The surface this binder covers on EpsM, a putative acetyltransferase from Alphaproteobacteria, is a patchwork of short helices and neighbouring loops. The binder, an 81-residue minibinder, meets it mainly with its beta strands. All structures and binding effects here are computed by a model, not measured.

The target: MNEEVWILGGGGHAKVVVATLQSMGKTIGTIFDDTPAKIGQQVLGVEIGSITPSPNWWREENRHAFIAIGDNAIRSQLSSLDAEWIVAKHTKSVVHQSVEIGEGTLICAGVVIQPDTGLGCHVIANTSCSIDHDCTVGDFAHVGPGAVLAGGVQVGAAAFVGAGATIMPGLSIGSGAVIGAGAVVTRDVAAGQKVAGVPARELKSD

The starting binder: MEYELNPNGNVLASKAVEIDGKEVYVHAAVFKDDEGKSFIYANAFRNGKKIAKSTDEAPEDIEERREKLKEMLDRIIEELK

Co-folded model of the target and the binder:
Amino acid sequence: MNEEVWILGGGGHAKVVVATLQSMGKTIGTIFDDTPAKIGQQVLGVEIGSITPSPNWWREENRHAFIAIGDNAIRSQLSSLDAEWIVAKHTKSVVHQSVEIGEGTLICAGVVIQPDTGLGCHVIANTSCSIDHDCTVGDFAHVGPGAVLAGGVQVGAAAFVGAGATIMPGLSIGSGAVIGAGAVVTRDVAAGQKVAGVPARELKSD
Amino acid sequence: MEYELNPNGNVLASKAVEIDGKEVYVHAAVFKDDEGKSFIYANAFRNGKKIAKSTDEAPEDIEERREKLKEMLDRIIEELK
């Protein structure tokens, strides 16, 4: 008998996570959200039942859980709880058997991941993104919907690759870097750097 | 100082560092226990695995808390070198 999966976060991203877990036939216990006004609402028929339980609750039993929060920093915070973080992989994704996937990682519908790629823990491979051969996607990174990582691309921990962005082969995206939606990245991006455009250039503050 | 801080009201720090040529991602977060007492949880990750953790009481003062988070993460990083 499959154990229930407890979900942390009841915002818009939770719809994607719940749909993914439902495609896998998982039984969902409840959704936790620290926004009191959301308690009692539903996400695809699953109730937001309470605020996030204390660390003691998580330690008392081995609970299967998933963090349904798109923000990389907030997702990393919640990963400190002592849950058994499952992998949520949509049944309509295509992931080669050689791909290593860390705990808590989400692989959305339409995602294709080619051989010898590794995904860290709590990664988001969002709807219809394409990750080619020999890539590395660091812990807590987010590869946005429709983004394309060409072969041999390295994405650092907690980096954000915006929707529809394209990263040319062999490039490195530094930890915490932000790639703007639709950007075409033609050279390495340093840690913490924010770039956008075609070809991608560093964003200036106004 | 050298850590990314979350402005969201929960004190939190994170950073990626290179240790022995490999990326290590560290972060710390604060949670309250059932009695309302706050604790700092510091963790390190490498290649999809948690490779270190540390837990300690969180100071009530926000500036002291920020310094404690940094100290805990600095210790984890030094121990991994």

On the helical side, the binder's F31 and Y41 rest against the target's P55, while its N43 hydrogen-bonds to S80. On the loop side, the binder's Y25 and F45 lie against the target's F140. Each candidate makes several swaps in the incumbent, the best design so far, which begins as the starting binder.

What do N6L, F31D and D34E do together? The predicted effect is strongly negative. The binder's F31 had covered the target's P55, Q77, L78 and L81, and D34 had hydrogen-bonded to S54 and N56. The model cannot place this candidate reliably, but a charge on that largely greasy patch is a plausible cost.

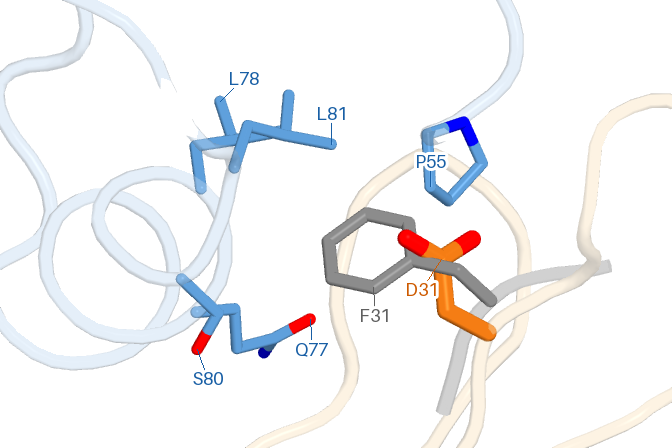
F31D overlaid on the earlier pose near the target's P55, Q77, L78 and L81, with the old side chain gray, the new one orange and target residues blue. In every panel, a dashed line is a polar contact in that particular model; the description keeps to bonds found in a majority of the models.

How about N6D, F31L and D34Y at the same positions? This candidate also ranks far lower, with no dependable pose. Leucine keeps position 31 hydrophobic, and N6 had no steady contact to lose. Suspicion falls on the bulky tyrosine replacing D34's short hydrogen-bonding side chain, though nothing isolates it.

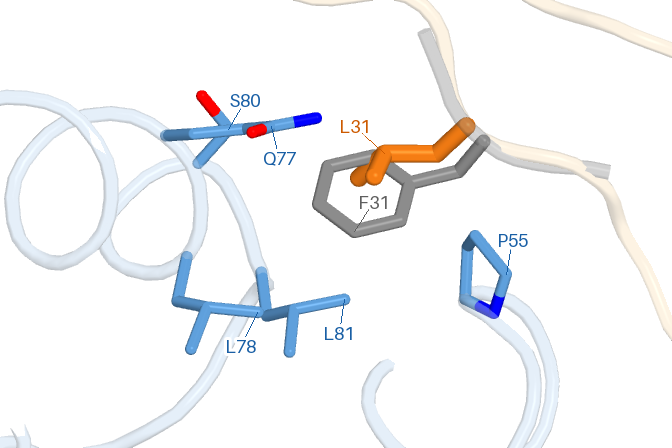
F31L beside the target's P55, Q77, L78 and L81.

Can the binder take K32D, R46Q, G48D and K53F? The modelled interface deteriorates sharply, and the pose becomes uncertain. The three basic residues only grazed the target, but G48's backbone hydrogen-bonded to the target's D139. An aspartate there could both restrict the loop and repel D139.

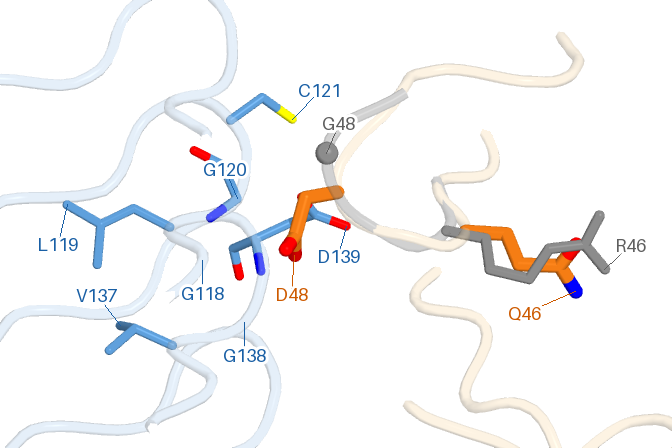
G48D and R46Q overlaid on the earlier pose near the target's G138 and D139.

What happens with L12F, D34E, Y41W and N43R? The candidate underperforms badly in silico. The original residues met the target's helices: L12 at A73 and Q77, D34 at S54 and N56, Y41 at P55, and N43 at S80. Every replacement is larger, so crowding is possible, but there is no trustworthy pose to check.

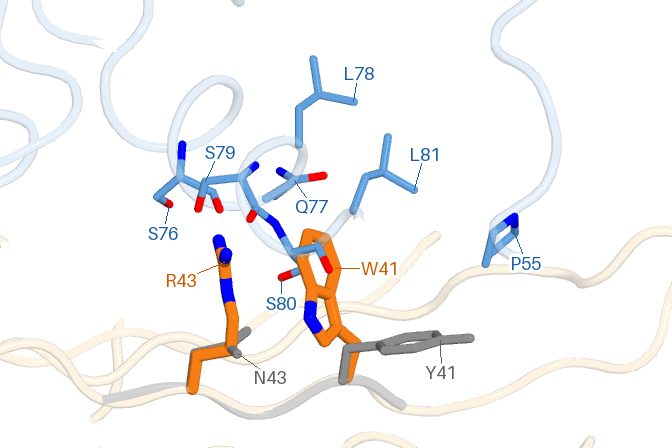
Y41W and N43R overlaid on the earlier pose near the target's P55, S79 and S80.

Where do F31L, F39Y and N47F leave the design? It ranks higher, and all three swaps enter the new incumbent. N47 only brushed the target's D139, whereas F47 spreads over G118, L119, T136 and G138 and hydrogen-bonds to D139 through its backbone. Glycines leave a surface open for a flat ring, making this the likeliest source of the gain, though the swaps came together.

L31 keeps contact with the target's P55 and L81, and Y39 makes no lasting contact. F31L's presence here also suggests that it did not sink the earlier candidate by itself.

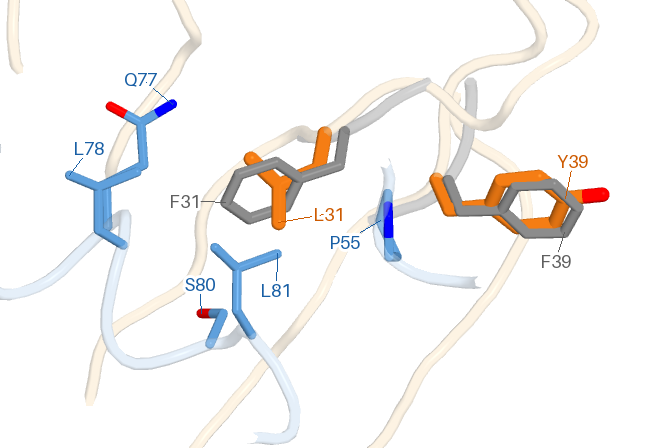
F31L and F39Y, with the target's P55, Q77, L78, S80 and L81.

What comes of L12P, Y25H, D34E and N43E? The predicted effect is heavily negative, with no settled pose. Proline can disrupt the strand where L12 met the target's A73, and histidine offers less hydrophobic surface than Y25 did to F140, A157 and A158. The hydrogen bonds to S54 and S80 are also at risk.

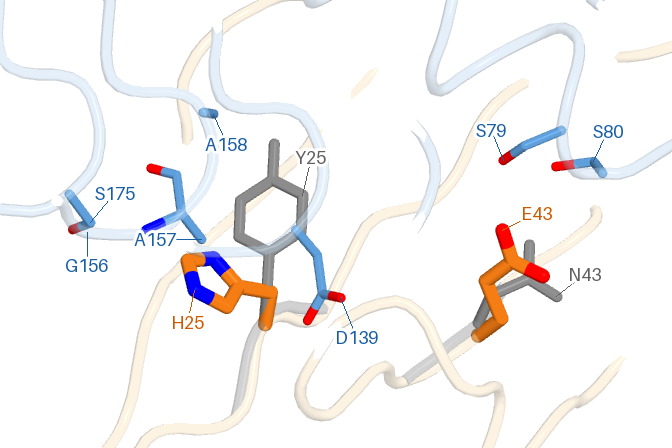
Y25H and N43E overlaid on the earlier pose near the target's S80, A157 and A158.

How do N10Y, E23A and K50Y fare? They rank far below the incumbent, despite new contacts. Y10 lies against the target's I74 and Q77, while Y50 reaches W85, E103 and C121 and hydrogen-bonds to W85, H122 and the S79 backbone.

However, A23 gives up E23's contact with the target's G156 and its hydrogen bond to the A157 backbone. The binder's L12 also leaves A73, and F47 leaves G138. These losses may outweigh the additions.

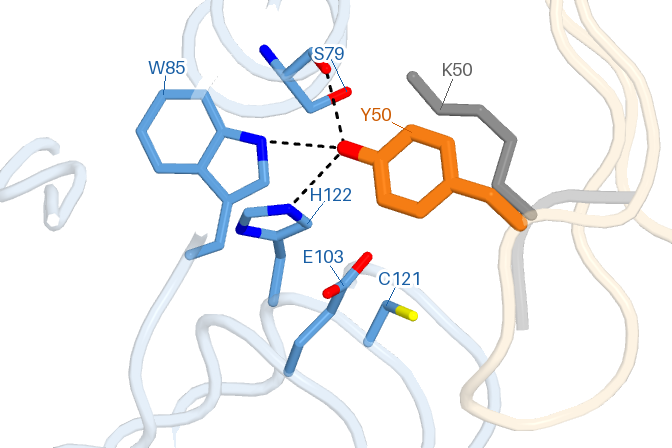
K50Y among the target's S79, W85, E103, C121 and H122.

What about A16G, Y41W, R46M and K50S? The modelled interface is much worse, and the binder's placement is unclear. Of the residues replaced, only Y41 made substantial contact, with the target's P55 and S80. Tryptophan may fit poorly there, and glycine may loosen the first strand.

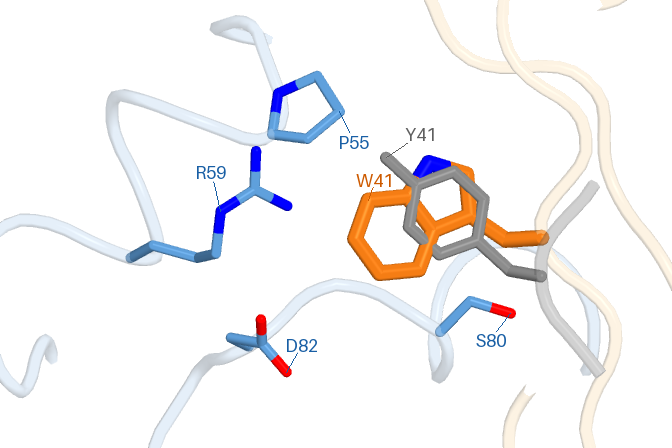
Y41W near the target's P55, R59, S80 and D82.

Do N6V, L31F, Y41E and F47K change the picture? The candidate falls far down the ranking and has no reliable pose. L31F merely restores the starting residue. The stronger suspects are the charges replacing two rings, one against the target's P55 and the other across its G118 and L119.

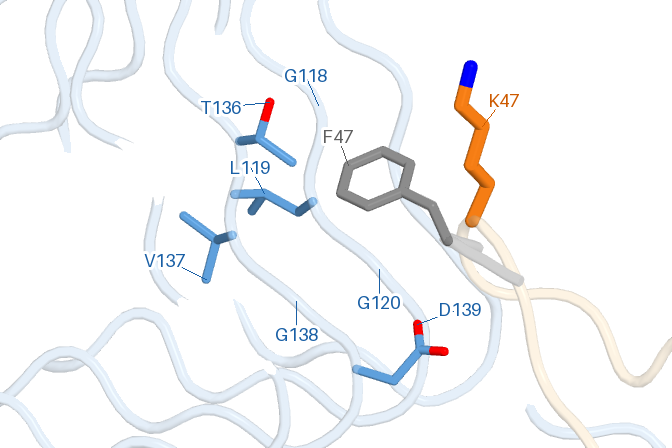
F47K near the target's G118, L119, T136 and G138.

How does the model treat E4D, F47M and K50L? The predicted effect is large and negative. M47 keeps the backbone hydrogen bond to the target's D139 but trades the ring's broad footprint for V137, and the binder's H27 loses touch with F140. Positions 4 and 50 had little or no contact to lose, which suggests that position 47 needs shape as well as hydrophobicity.

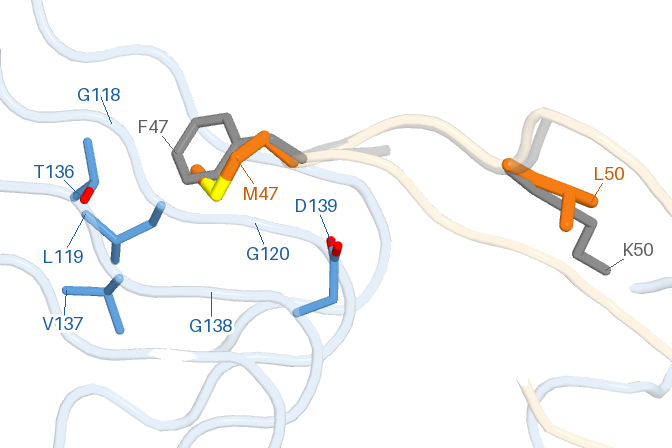
F47M and K50L, with the target's G118 to G120 and T136 to D139.

What follows from A16Q, D33A, D34L and F47A? This set underperforms by a wide margin in silico, leaving the pose unresolved. A16 and D33 were peripheral. Leucine, though, cannot supply D34's side-chain hydrogen bond to the target's S54, and alanine is too small to cover what F47 did.

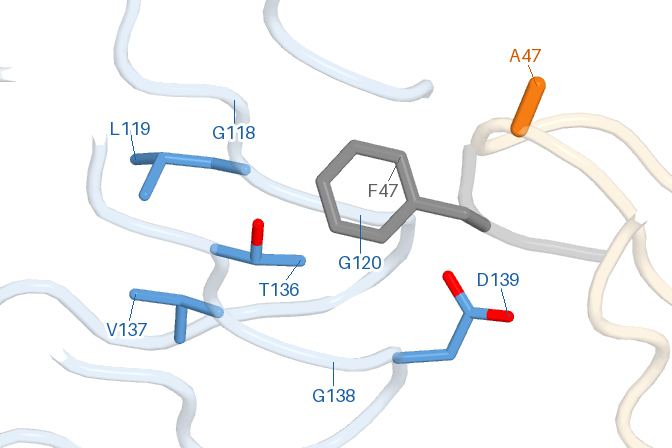
F47A near the target's G118, L119, T136 and G138.

And Y41H, F45M and G48E? The modelled interface deteriorates steeply, with no clear docking position. F45 had lain across the target's C121, D139 and F140, a fit that flexible methionine may not reproduce. G48E again brings an acid close to D139, while Y41H shrinks the ring against P55.

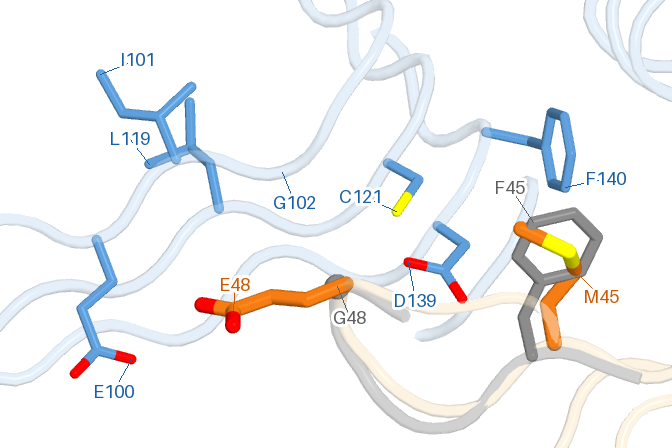
F45M and G48E near the target's C121, D139 and F140.

What is the result of E23Y, D34S and K53R? The candidate ranks much lower. R53 keeps the salt bridge that K53 makes in the incumbent with the target's D82, and adds a hydrogen bond to the S80 backbone. But Y23 loses hold of G156 and A157, and S34 only skims S54. Losing hydrogen bonds at those two sites probably costs more than arginine returns.

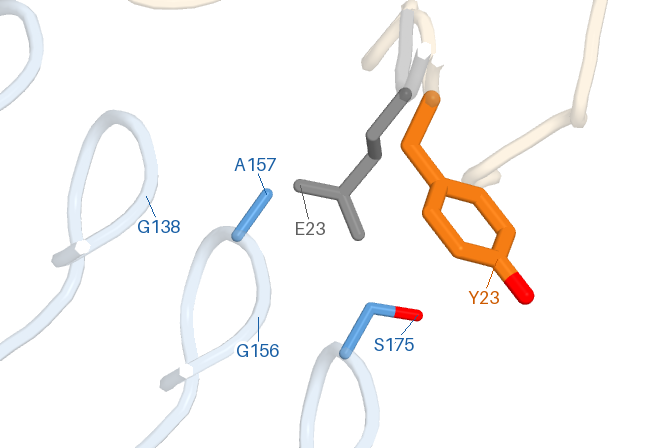
E23Y near the target's G156, A157 and S175.

Where do E23Q, Y25I and K49Q land? Far below the incumbent in silico, without a convincing pose. K49 was marginal, but E23 and Y25 together covered the target's loop around A157. Glutamine can still hydrogen-bond, so the missing ring against F140 may matter more, though the swaps cannot be separated.

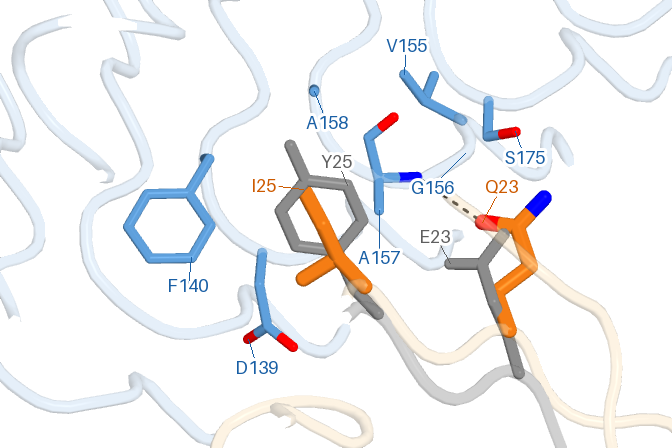
E23Q and Y25I near the target's F140, G156, A157 and A158.

What do L5I, N43Q, R46Q and L69A bring? The modelled interface improves, and the incumbent takes on all four swaps. N43 hydrogen-bonded to the target's S80, while Q43 bonds to both S79 and S80 and nestles against the latter. A slightly longer, neutral amide seems to suit these serines, where the candidates carrying arginine or glutamate ranked lower.

Credit remains shared, although I5 and A69 make no steady contact and Q46 still only brushes D139. Elsewhere, the binder's V11 takes over from L12 against the target's A73.

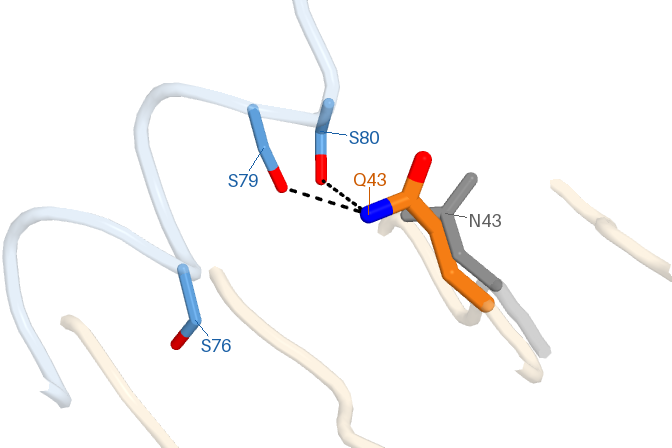
N43Q beside the target's S76, S79 and S80.

How do A16S, Y25F, L31K and K32V compare? The predicted effect is severely negative, and no pose can be trusted. In this incumbent, L31 sits against the target's P55, Q77, S80 and L81, where lysine's charge would probably be unwelcome. Y25F keeps the ring but drops its hydroxyl, and the contacts do not reveal whether that matters.

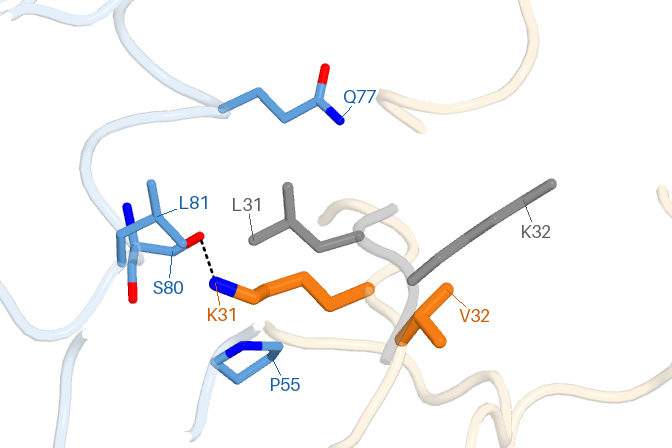
L31K and K32V near the target's P55, Q77, S80 and L81.

The best design overall carries L5I, F31L, F39Y, N43Q, R46Q, N47F and L69A. It far outperforms the start in silico, and the model is confident of its interface.

Its sequence: MEYEINPNGNVLASKAVEIDGKEVYVHAAVLKDDEGKSYIYAQAFQFGKKIAKSTDEAPEDIEERREKAKEMLDRIIEELK

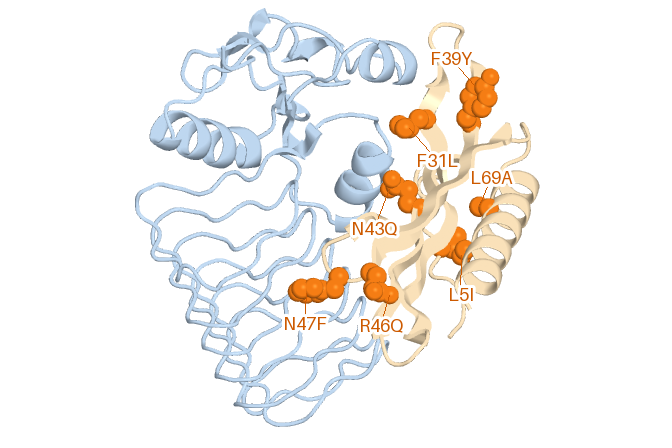
The final complex, with the target pale blue, the binder pale orange and side chains that differ from the start as orange spheres.

So what does this target want? On its helical side, the predictions favor a hydrophobic residue such as leucine at binder position 31 against P55 and L81. Beside it they favor Y41, which in the final model also hydrogen-bonds to the target's R59, and a neutral amide at 43 for S79 and S80. On the loop side, they favor the binder's aromatic rings: Y25 and F45 against F140, and F47 across G118, L119, T136 and G138.

Polar contacts complete the preferred pattern, linking the binder's E23 to the A157 backbone, D34 to S54, K53 to D82, and the backbone of F47 and G48 to D139. The predictions argue against charges at 31, 41, 43 or 47, acids at 48, shrinking the rings, and adding contacts at the expense of existing hydrogen bonds. Since no swap was tested alone, each of these preferences is an inference from combinations.